Interviewer: The target is NMDA receptor-regulated 1-like protein, possibly one domain of it: MAASLPSKEANLFKLIVKSYETKQYKKGLKAADSILKKFPNHGETLSMKGLTLNCMDRKSEAYELVRQGLKNDLKSHVCWHVFGLLYRSDREYREAIKCYRNALKIDPDNIEILRDLSLLQVAY

The starting binder is a nanobody, numbered sequentially along its chain: EVQLVESGGGLVQPGRSLTLSCAASGFIFLIRQMGWYRQAPGKQRELVAAILFSDTIYADSVKGRFTISRDNAKNSIYLQMNSLRPEDTALYYCAAREPFSPPRYWGQGTQVTVSS

Predicted complex (target, then binder):
Amino acid sequence: MAASLPSKEANLFKLIVKSYETKQYKKGLKAADSILKKFPNHGETLSMKGLTLNCMDRKSEAYELVRQGLKNDLKSHVCWHVFGLLYRSDREYREAIKCYRNALKIDPDNIEILRDLSLLQVAY
Amino acid sequence: EVQLVESGGGLVQPGRSLTLSCAASGFIFLIRQMGWYRQAPGKQRELVAAILFSDTIYADSVKGRFTISRDNAKNSIYLQMNSLRPEDTALYYCAAREPFSPPRYWGQGTQVTVSS
Repeated sequence: MAASLPSKEANLFKLIVKSYETKQYKKGLKAADSILKKFPNHGETLSMKGLTLNCMDRKSEAYELVRQGLKNDLKSHVCWHVFGLLYRSDREYREAIKCYRNALKIDPDNIEILRDLSLLQVAY
Repeated sequence: EVQLVESGGGLVQPGRSLTLSCAASGFIFLIRQMGWYRQAPGKQRELVAAILFSDTIYADSVKGRFTISRDNAKNSIYLQMNSLRPEDTALYYCAAREPFSPPRYWGQGTQVTVSS
């Protein structure tokens, strides 16, 4: 399982998520980089940084970080879900579905992922 | 510090109804998935119902009998339990999670006992 972050870095991770939701992408990147200075292999932070970069149209960097994040934490629903979101943004719907299914194997009662999967299965 | 406080449990006869409440504090309620789980003695904890915005999911064993709802003004979720059966007897837990975040926060639980 992924190592949990100490309190300070766990709060920074929440800031990444909030910054992503409010489109404050540079703020989220700074928070992610602060975590990665001390925990350079933290999979979920790498994945969220990649998601943020994708929203800034830095797709090549985004995919590399999300791929590395998943490699470091194969049992994280967050890492799988984020990878699916990147594939969806590139209209790679079959790959996105595979990622969402892997996320749901880990976290089967996650409504956000169930909704994302359902929308693609109906359209695809 | 996240606090989830359940209430509304009790002893009821089969076929009767109960409403469980869960008041949440210490996080942004509107963007958080909330849910009800239950654990009967000797059994694993199982999902009963969950809600995120207006989207809901239910365990097969409770579909048509239980309804989860959310009141954002009161930072609360509810579980309306109709047509209660002895097999619904369990300790019911309120749970919450943040988006893109690890594990659920849990309340202390409220006991529901269905017997004649």

Where does it sit?

Designer: On a largely helical surface. Binder F100, in CDR3, nestles among target V17, Y20, M48, L51, V78, V82 and L85. Binder Q33, A50, L52 and I57 surround target I111, while binder D55 and R97 form salt bridges with target R115 and D107 respectively. However plausible, all structures and outcomes here are computed, not measured.

Interviewer: Would you keep or drop the binder replacement F100Q?

Designer: Drop it; predicted binding suffers. Glutamine yields no reliable pose, and its polar amide is probably a poor substitute for a ring in that hydrophobic pocket.

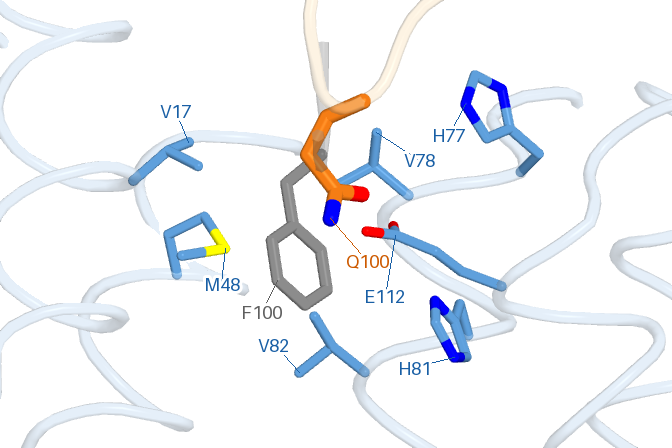
F100Q near target V17, M48 and V78, with the old side chain gray, the new one orange and target residues blue. Dashes in these pictures mark polar contacts in a single prediction; the discussion ignores those that don't recur across predictions.

Interviewer: Does F100P retain, exceed or fall short of the starting binding?

Designer: It is predicted to fall short, again with an uncertain pose. Proline likely cannot reach as deep as phenylalanine, and it constrains the backbone.

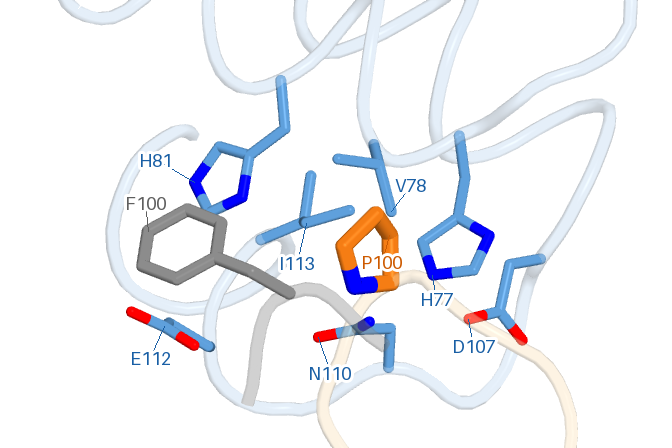
F100P overlaid on the earlier pose, near target H77, V78 and H81.

Interviewer: Suppose I57T were present. Would the binder be poorer?

Designer: Yes, in the prediction. This CDR2 isoleucine rests against target D109, I111 and L114. Threonine's placement is unresolved, but it offers less nonpolar surface, which may explain the loss.

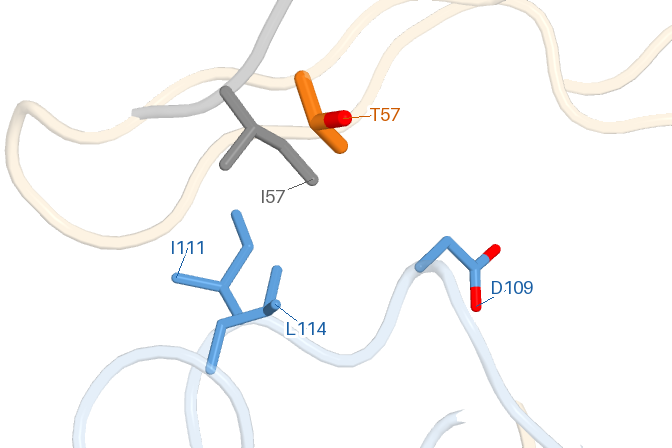
I57T beside target D109, I111 and L114.

Interviewer: How does E98W stack up against the start?

Designer: Behind it in modelled binding. This CDR3 glutamate has no lasting target contact and the variant has no dependable pose, so contacts don't explain it.

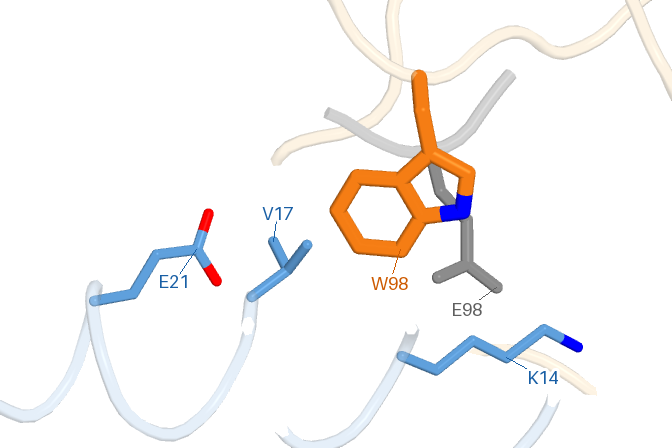
E98W overlaid on the earlier pose, near target K14, V17 and E21.

Interviewer: Were the binder to carry F29V, how would it fare?

Designer: Better, by prediction, making it the best design so far. Neither residue at this CDR1 position steadily touches the target, but binder R32 gains a salt bridge with target E21. The smaller side chain may let the loop settle differently.

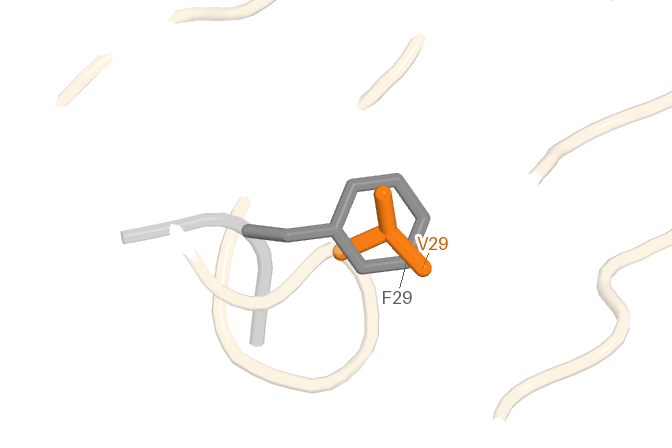
F29V, with no target residue close enough to draw.

Interviewer: On that design, would you keep Q33V, A50F, R97N and P99N together?

Designer: Drop them; predicted binding suffers greatly, and no clear pose emerges. Valine cannot make Q33's hydrogen bonds to the backbone of target D109 and I111, and N97 lacks the charge to pair with target D107. Contacts from binder A50 to target I111 and binder P99 to target V17 may suffer too, so blame can't be assigned.

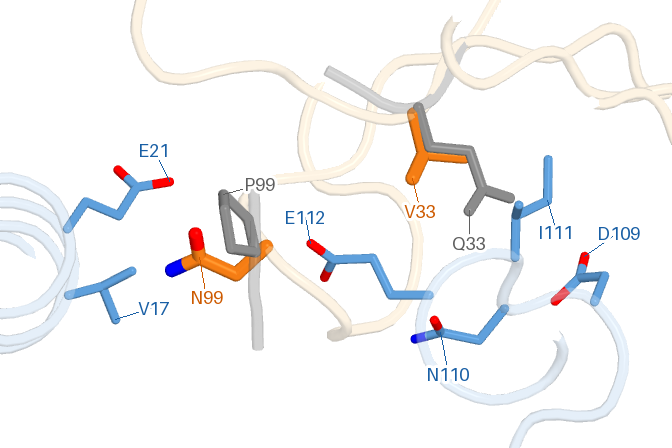
Q33V and P99N overlaid on the earlier pose, near target V17, D109 and I111.

Interviewer: Does combining I51W, R97Y, F100L and S101T retain, exceed or fall short of the best binding so far?

Designer: It falls far short in the prediction, without a settled pose. Binder I51 and S101 only graze the target, so losing R97's charge and F100's ring is the likelier cause, though nothing is isolated.

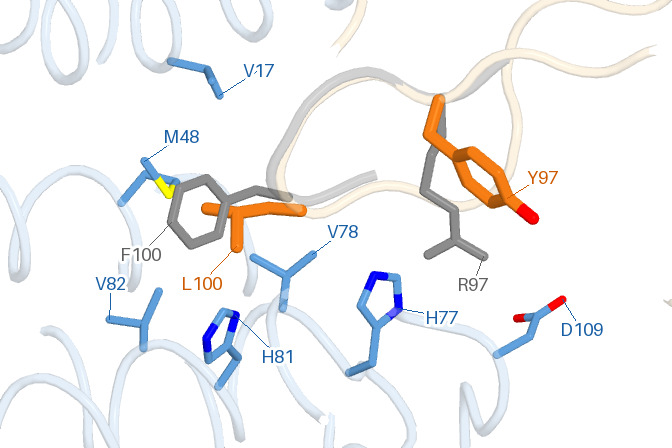
F100L and R97Y overlaid on the earlier pose, near target M48, V78 and D109.

Interviewer: Suppose Q33N alone were added. A poorer binder?

Designer: Yes, a far poorer one is predicted, with no trustworthy pose. Asparagine keeps the amide but is one carbon shorter, perhaps too short here to reach the backbone of target D109 and I111.

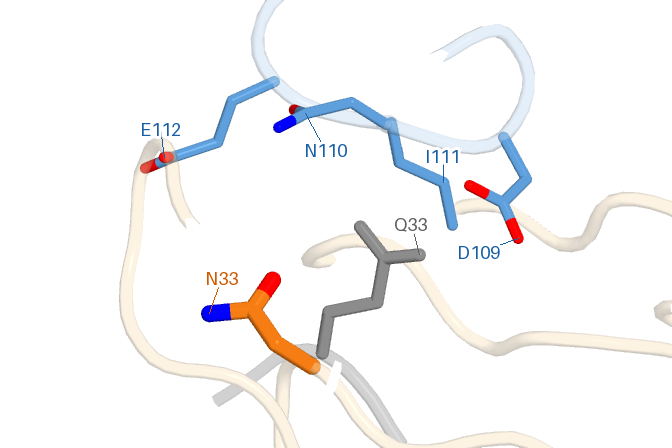
Q33N overlaid on the earlier pose, near target D109 and I111.

Interviewer: How do I57Y, R97Q, F100R and S101Q together stack up?

Designer: Far behind in computed binding, and the pose is unclear. Arginine would bring a charge into F100's hydrophobic pocket, while the salt bridge to target D107 becomes impossible. Any of the four could contribute.

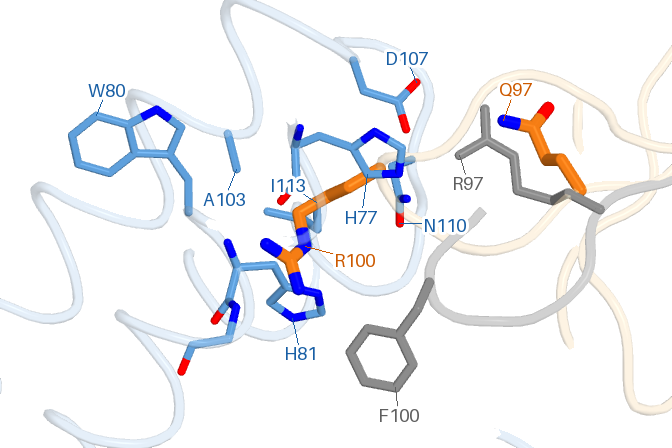
F100R and R97Q overlaid on the earlier pose, near target H81, V82 and D107.

Interviewer: Were it to carry I28A, L30S, Q33N and R97Q, how would it fare?

Designer: Likely better, as modelled, so all four join V29. Binder Q97 trades the salt bridge with target D107 for hydrogen bonds to N110 and the I111 backbone. Binder N33 loses its hydrogen bonds but still leans on target I111, and positions 28 and 30 remain without steady contacts. Binder R45 gains a salt bridge with target D109, while R32 loses its own.

Since Q33N alone did badly, its companions apparently compensate. Perhaps Q97 takes over holding the target backbone.

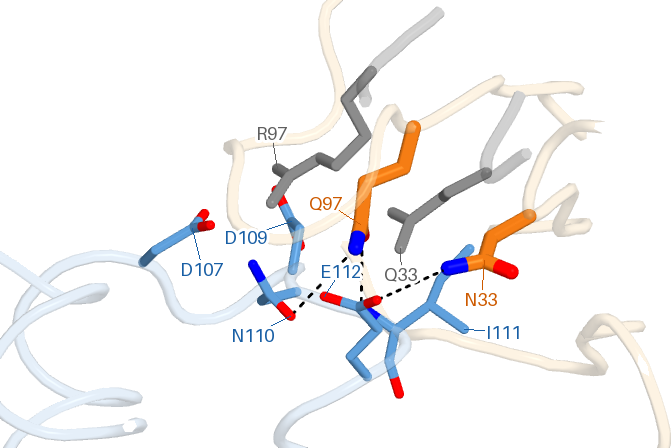
R97Q and Q33N beside target D107, N110 and I111.

Interviewer: Keep or drop I57Y, E98K, P102S and P103I together?

Designer: Either way; predicted binding hardly shifts, so they aren't carried forward. Binder Y57 meets target R115 and S118 instead of L114 and R115, and K98 sits near the like charge of target K14. The prolines' contacts fade, but binder R104 gains a salt bridge with target D107. Gains and losses may cancel.

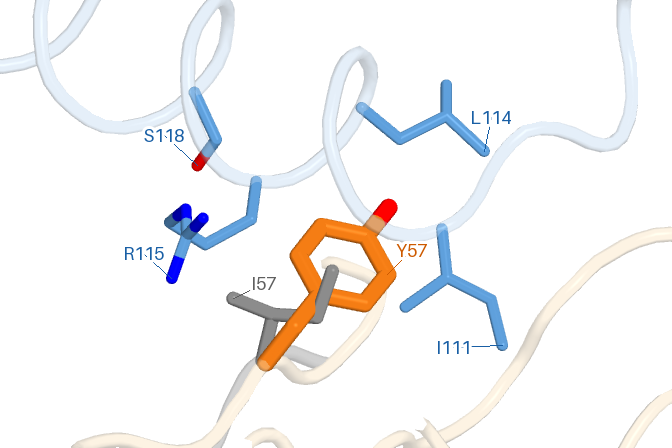
I57Y beside target L114, R115 and S118.

Interviewer: Does P102S alone match, exceed or fall short of the best design so far?

Designer: It falls short in predicted binding. Proline lies against target H77 and D107, whereas serine only brushes E44 and H77. Binder L52, I57 and Q97 also lose some packing. New contacts, including that R104 salt bridge, apparently don't make up the difference.

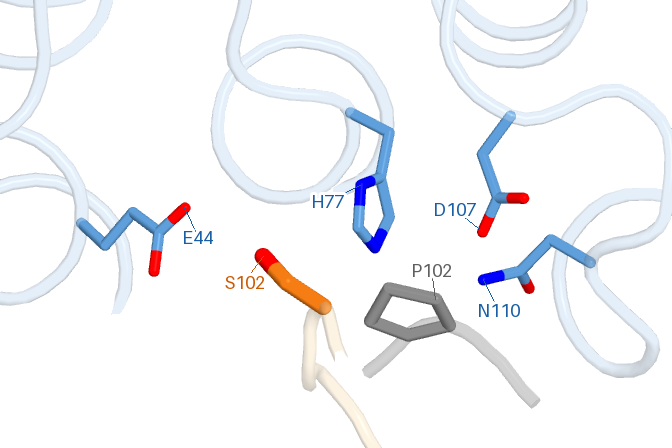
P102S beside target E44, H77 and D107.

Interviewer: Suppose Q97Y were present. Would binding be poorer?

Designer: Yes, much poorer by prediction, with no convincing pose. A bulky ring probably cannot reproduce glutamine's hydrogen bonds to target N110 and I111.

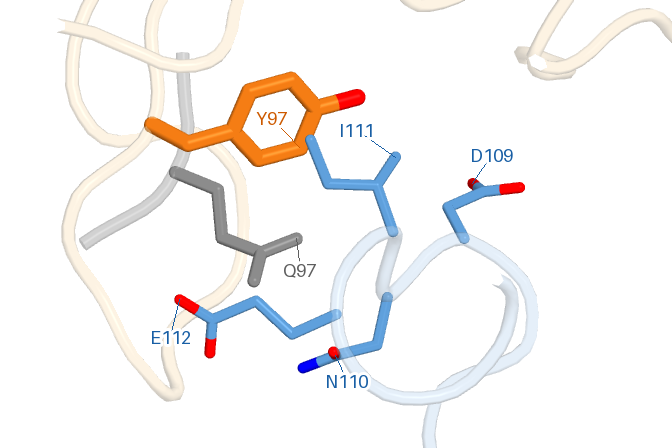
Q97Y beside target N110 and I111.

Interviewer: How does F53K stack up?

Designer: Ahead in predicted binding, so it is carried forward. Neither residue at this CDR2 position holds a target contact, and binder Q97 and P99 lose packing against target N110 and V17 respectively. Lysine may suit an exposed spot, but the contacts don't account for the gain.

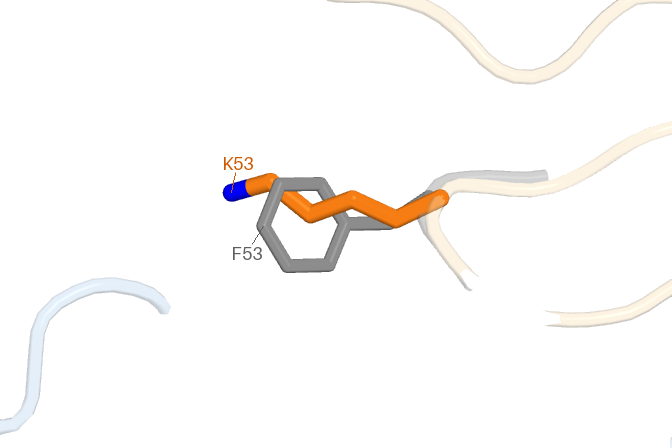
F53K, with no target residue close enough to draw.

Interviewer: How would it fare with V29F, S30L, N33Q and Q97R?

Designer: Likely worse, as computed. These reversions shift the pose, restoring Q33's hydrogen bonds to the target backbone and R97's salt bridge with target D107. Binder R45 loses its bridge to target D109, and binder Y37 bonds to that residue's side chain instead of its backbone. The N33 and Q97 arrangement seems preferable, though undoing F29V may also matter.

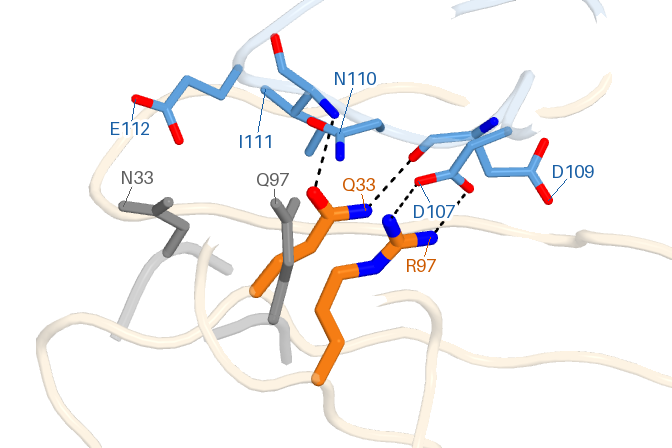
Q97R and N33Q beside target D107, D109 and I111.

Interviewer: Would you keep L52I, E98L, P99N and F100Y together?

Designer: Drop them; expected binding suffers badly, and placement is uncertain. Binder L52 had covered target I111 and R115, P99 met target E21, and E98 barely reached the target. Tyrosine's hydroxyl may fit F100's pocket poorly, but this trial can't single it out.

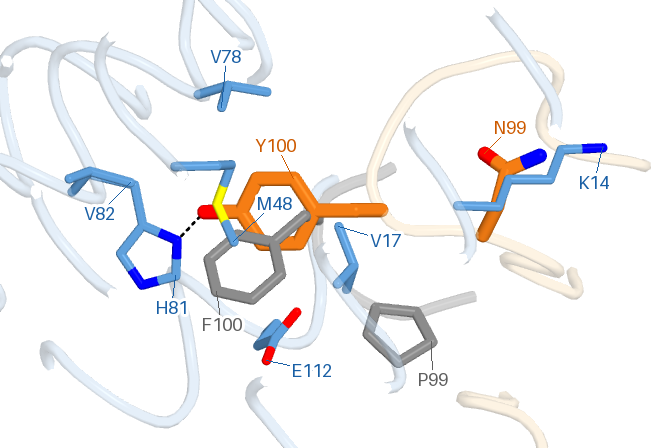
F100Y and P99N near target V17, M48 and H81.

Interviewer: Does Q97H retain, exceed or fall short of the best binding so far?

Designer: It is predicted to fall far short, with no firm pose. Histidine can form hydrogen bonds, but its rigid ring presumably can't aim them at target N110 and I111 as glutamine does.

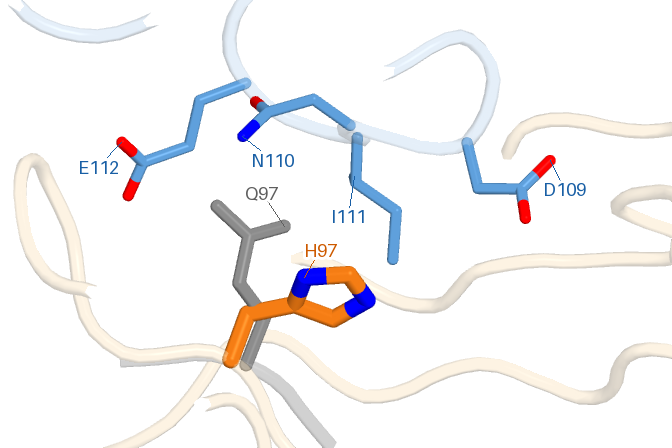
Q97H beside target N110 and I111.

Interviewer: Suppose A50Y, L52D, F100V and P103Y were present. A poorer binder?

Designer: Yes, far poorer as modelled, and the pose is unresolved. Tyrosines could crowd target I111 and D109, where binder A50 and P103 sat. Aspartate puts a charge by target I111, and valine likely underfills the pocket. Their separate effects are unknown.

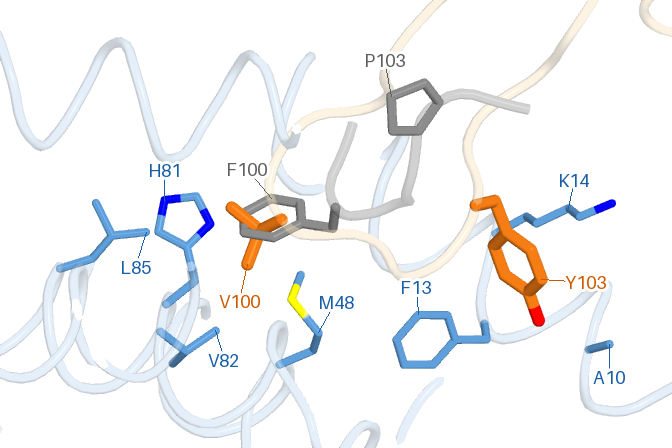
F100V and P103Y overlaid on the earlier pose, near target M48, H81 and L85.

Interviewer: Which design is best overall?

Designer: The one with I28A, F29V, L30S, Q33N, F53K and R97Q, predicted to bind far better than the start, with a confidently modelled interface: EVQLVESGGGLVQPGRSLTLSCAASGFAVSIRNMGWYRQAPGKQRELVAAILKSDTIYADSVKGRFTISRDNAKNSIYLQMNSLRPEDTALYYCAAQEPFSPPRYWGQGTQVTVSS

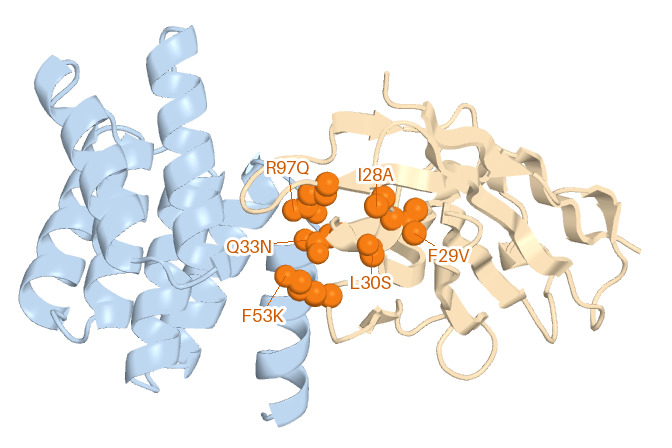
The final complex, with the target pale blue, the binder pale orange and side chains differing from the start as orange spheres.

Interviewer: What does this target want from a binder?

Designer: The predictions favor phenylalanine at binder position 100 for the hydrophobic pocket, and a flexible polar side chain at 97, preferably glutamine alongside N33, to hydrogen-bond with target N110 and I111. They favor nonpolar A50, L52 and I57 over target I111, L114 and R115, and proline at 102 against target H77 and D107. Binder Y37 and R45 hold target D109, and binder D55 pairs with target R115. Away from direct contact, valine at 29 and lysine at 53 are preferred to phenylalanine.

They argue against glutamine or proline at 100, rings at 97, tryptophan at 98, threonine at 57, and making either Q33N or P102S on its own.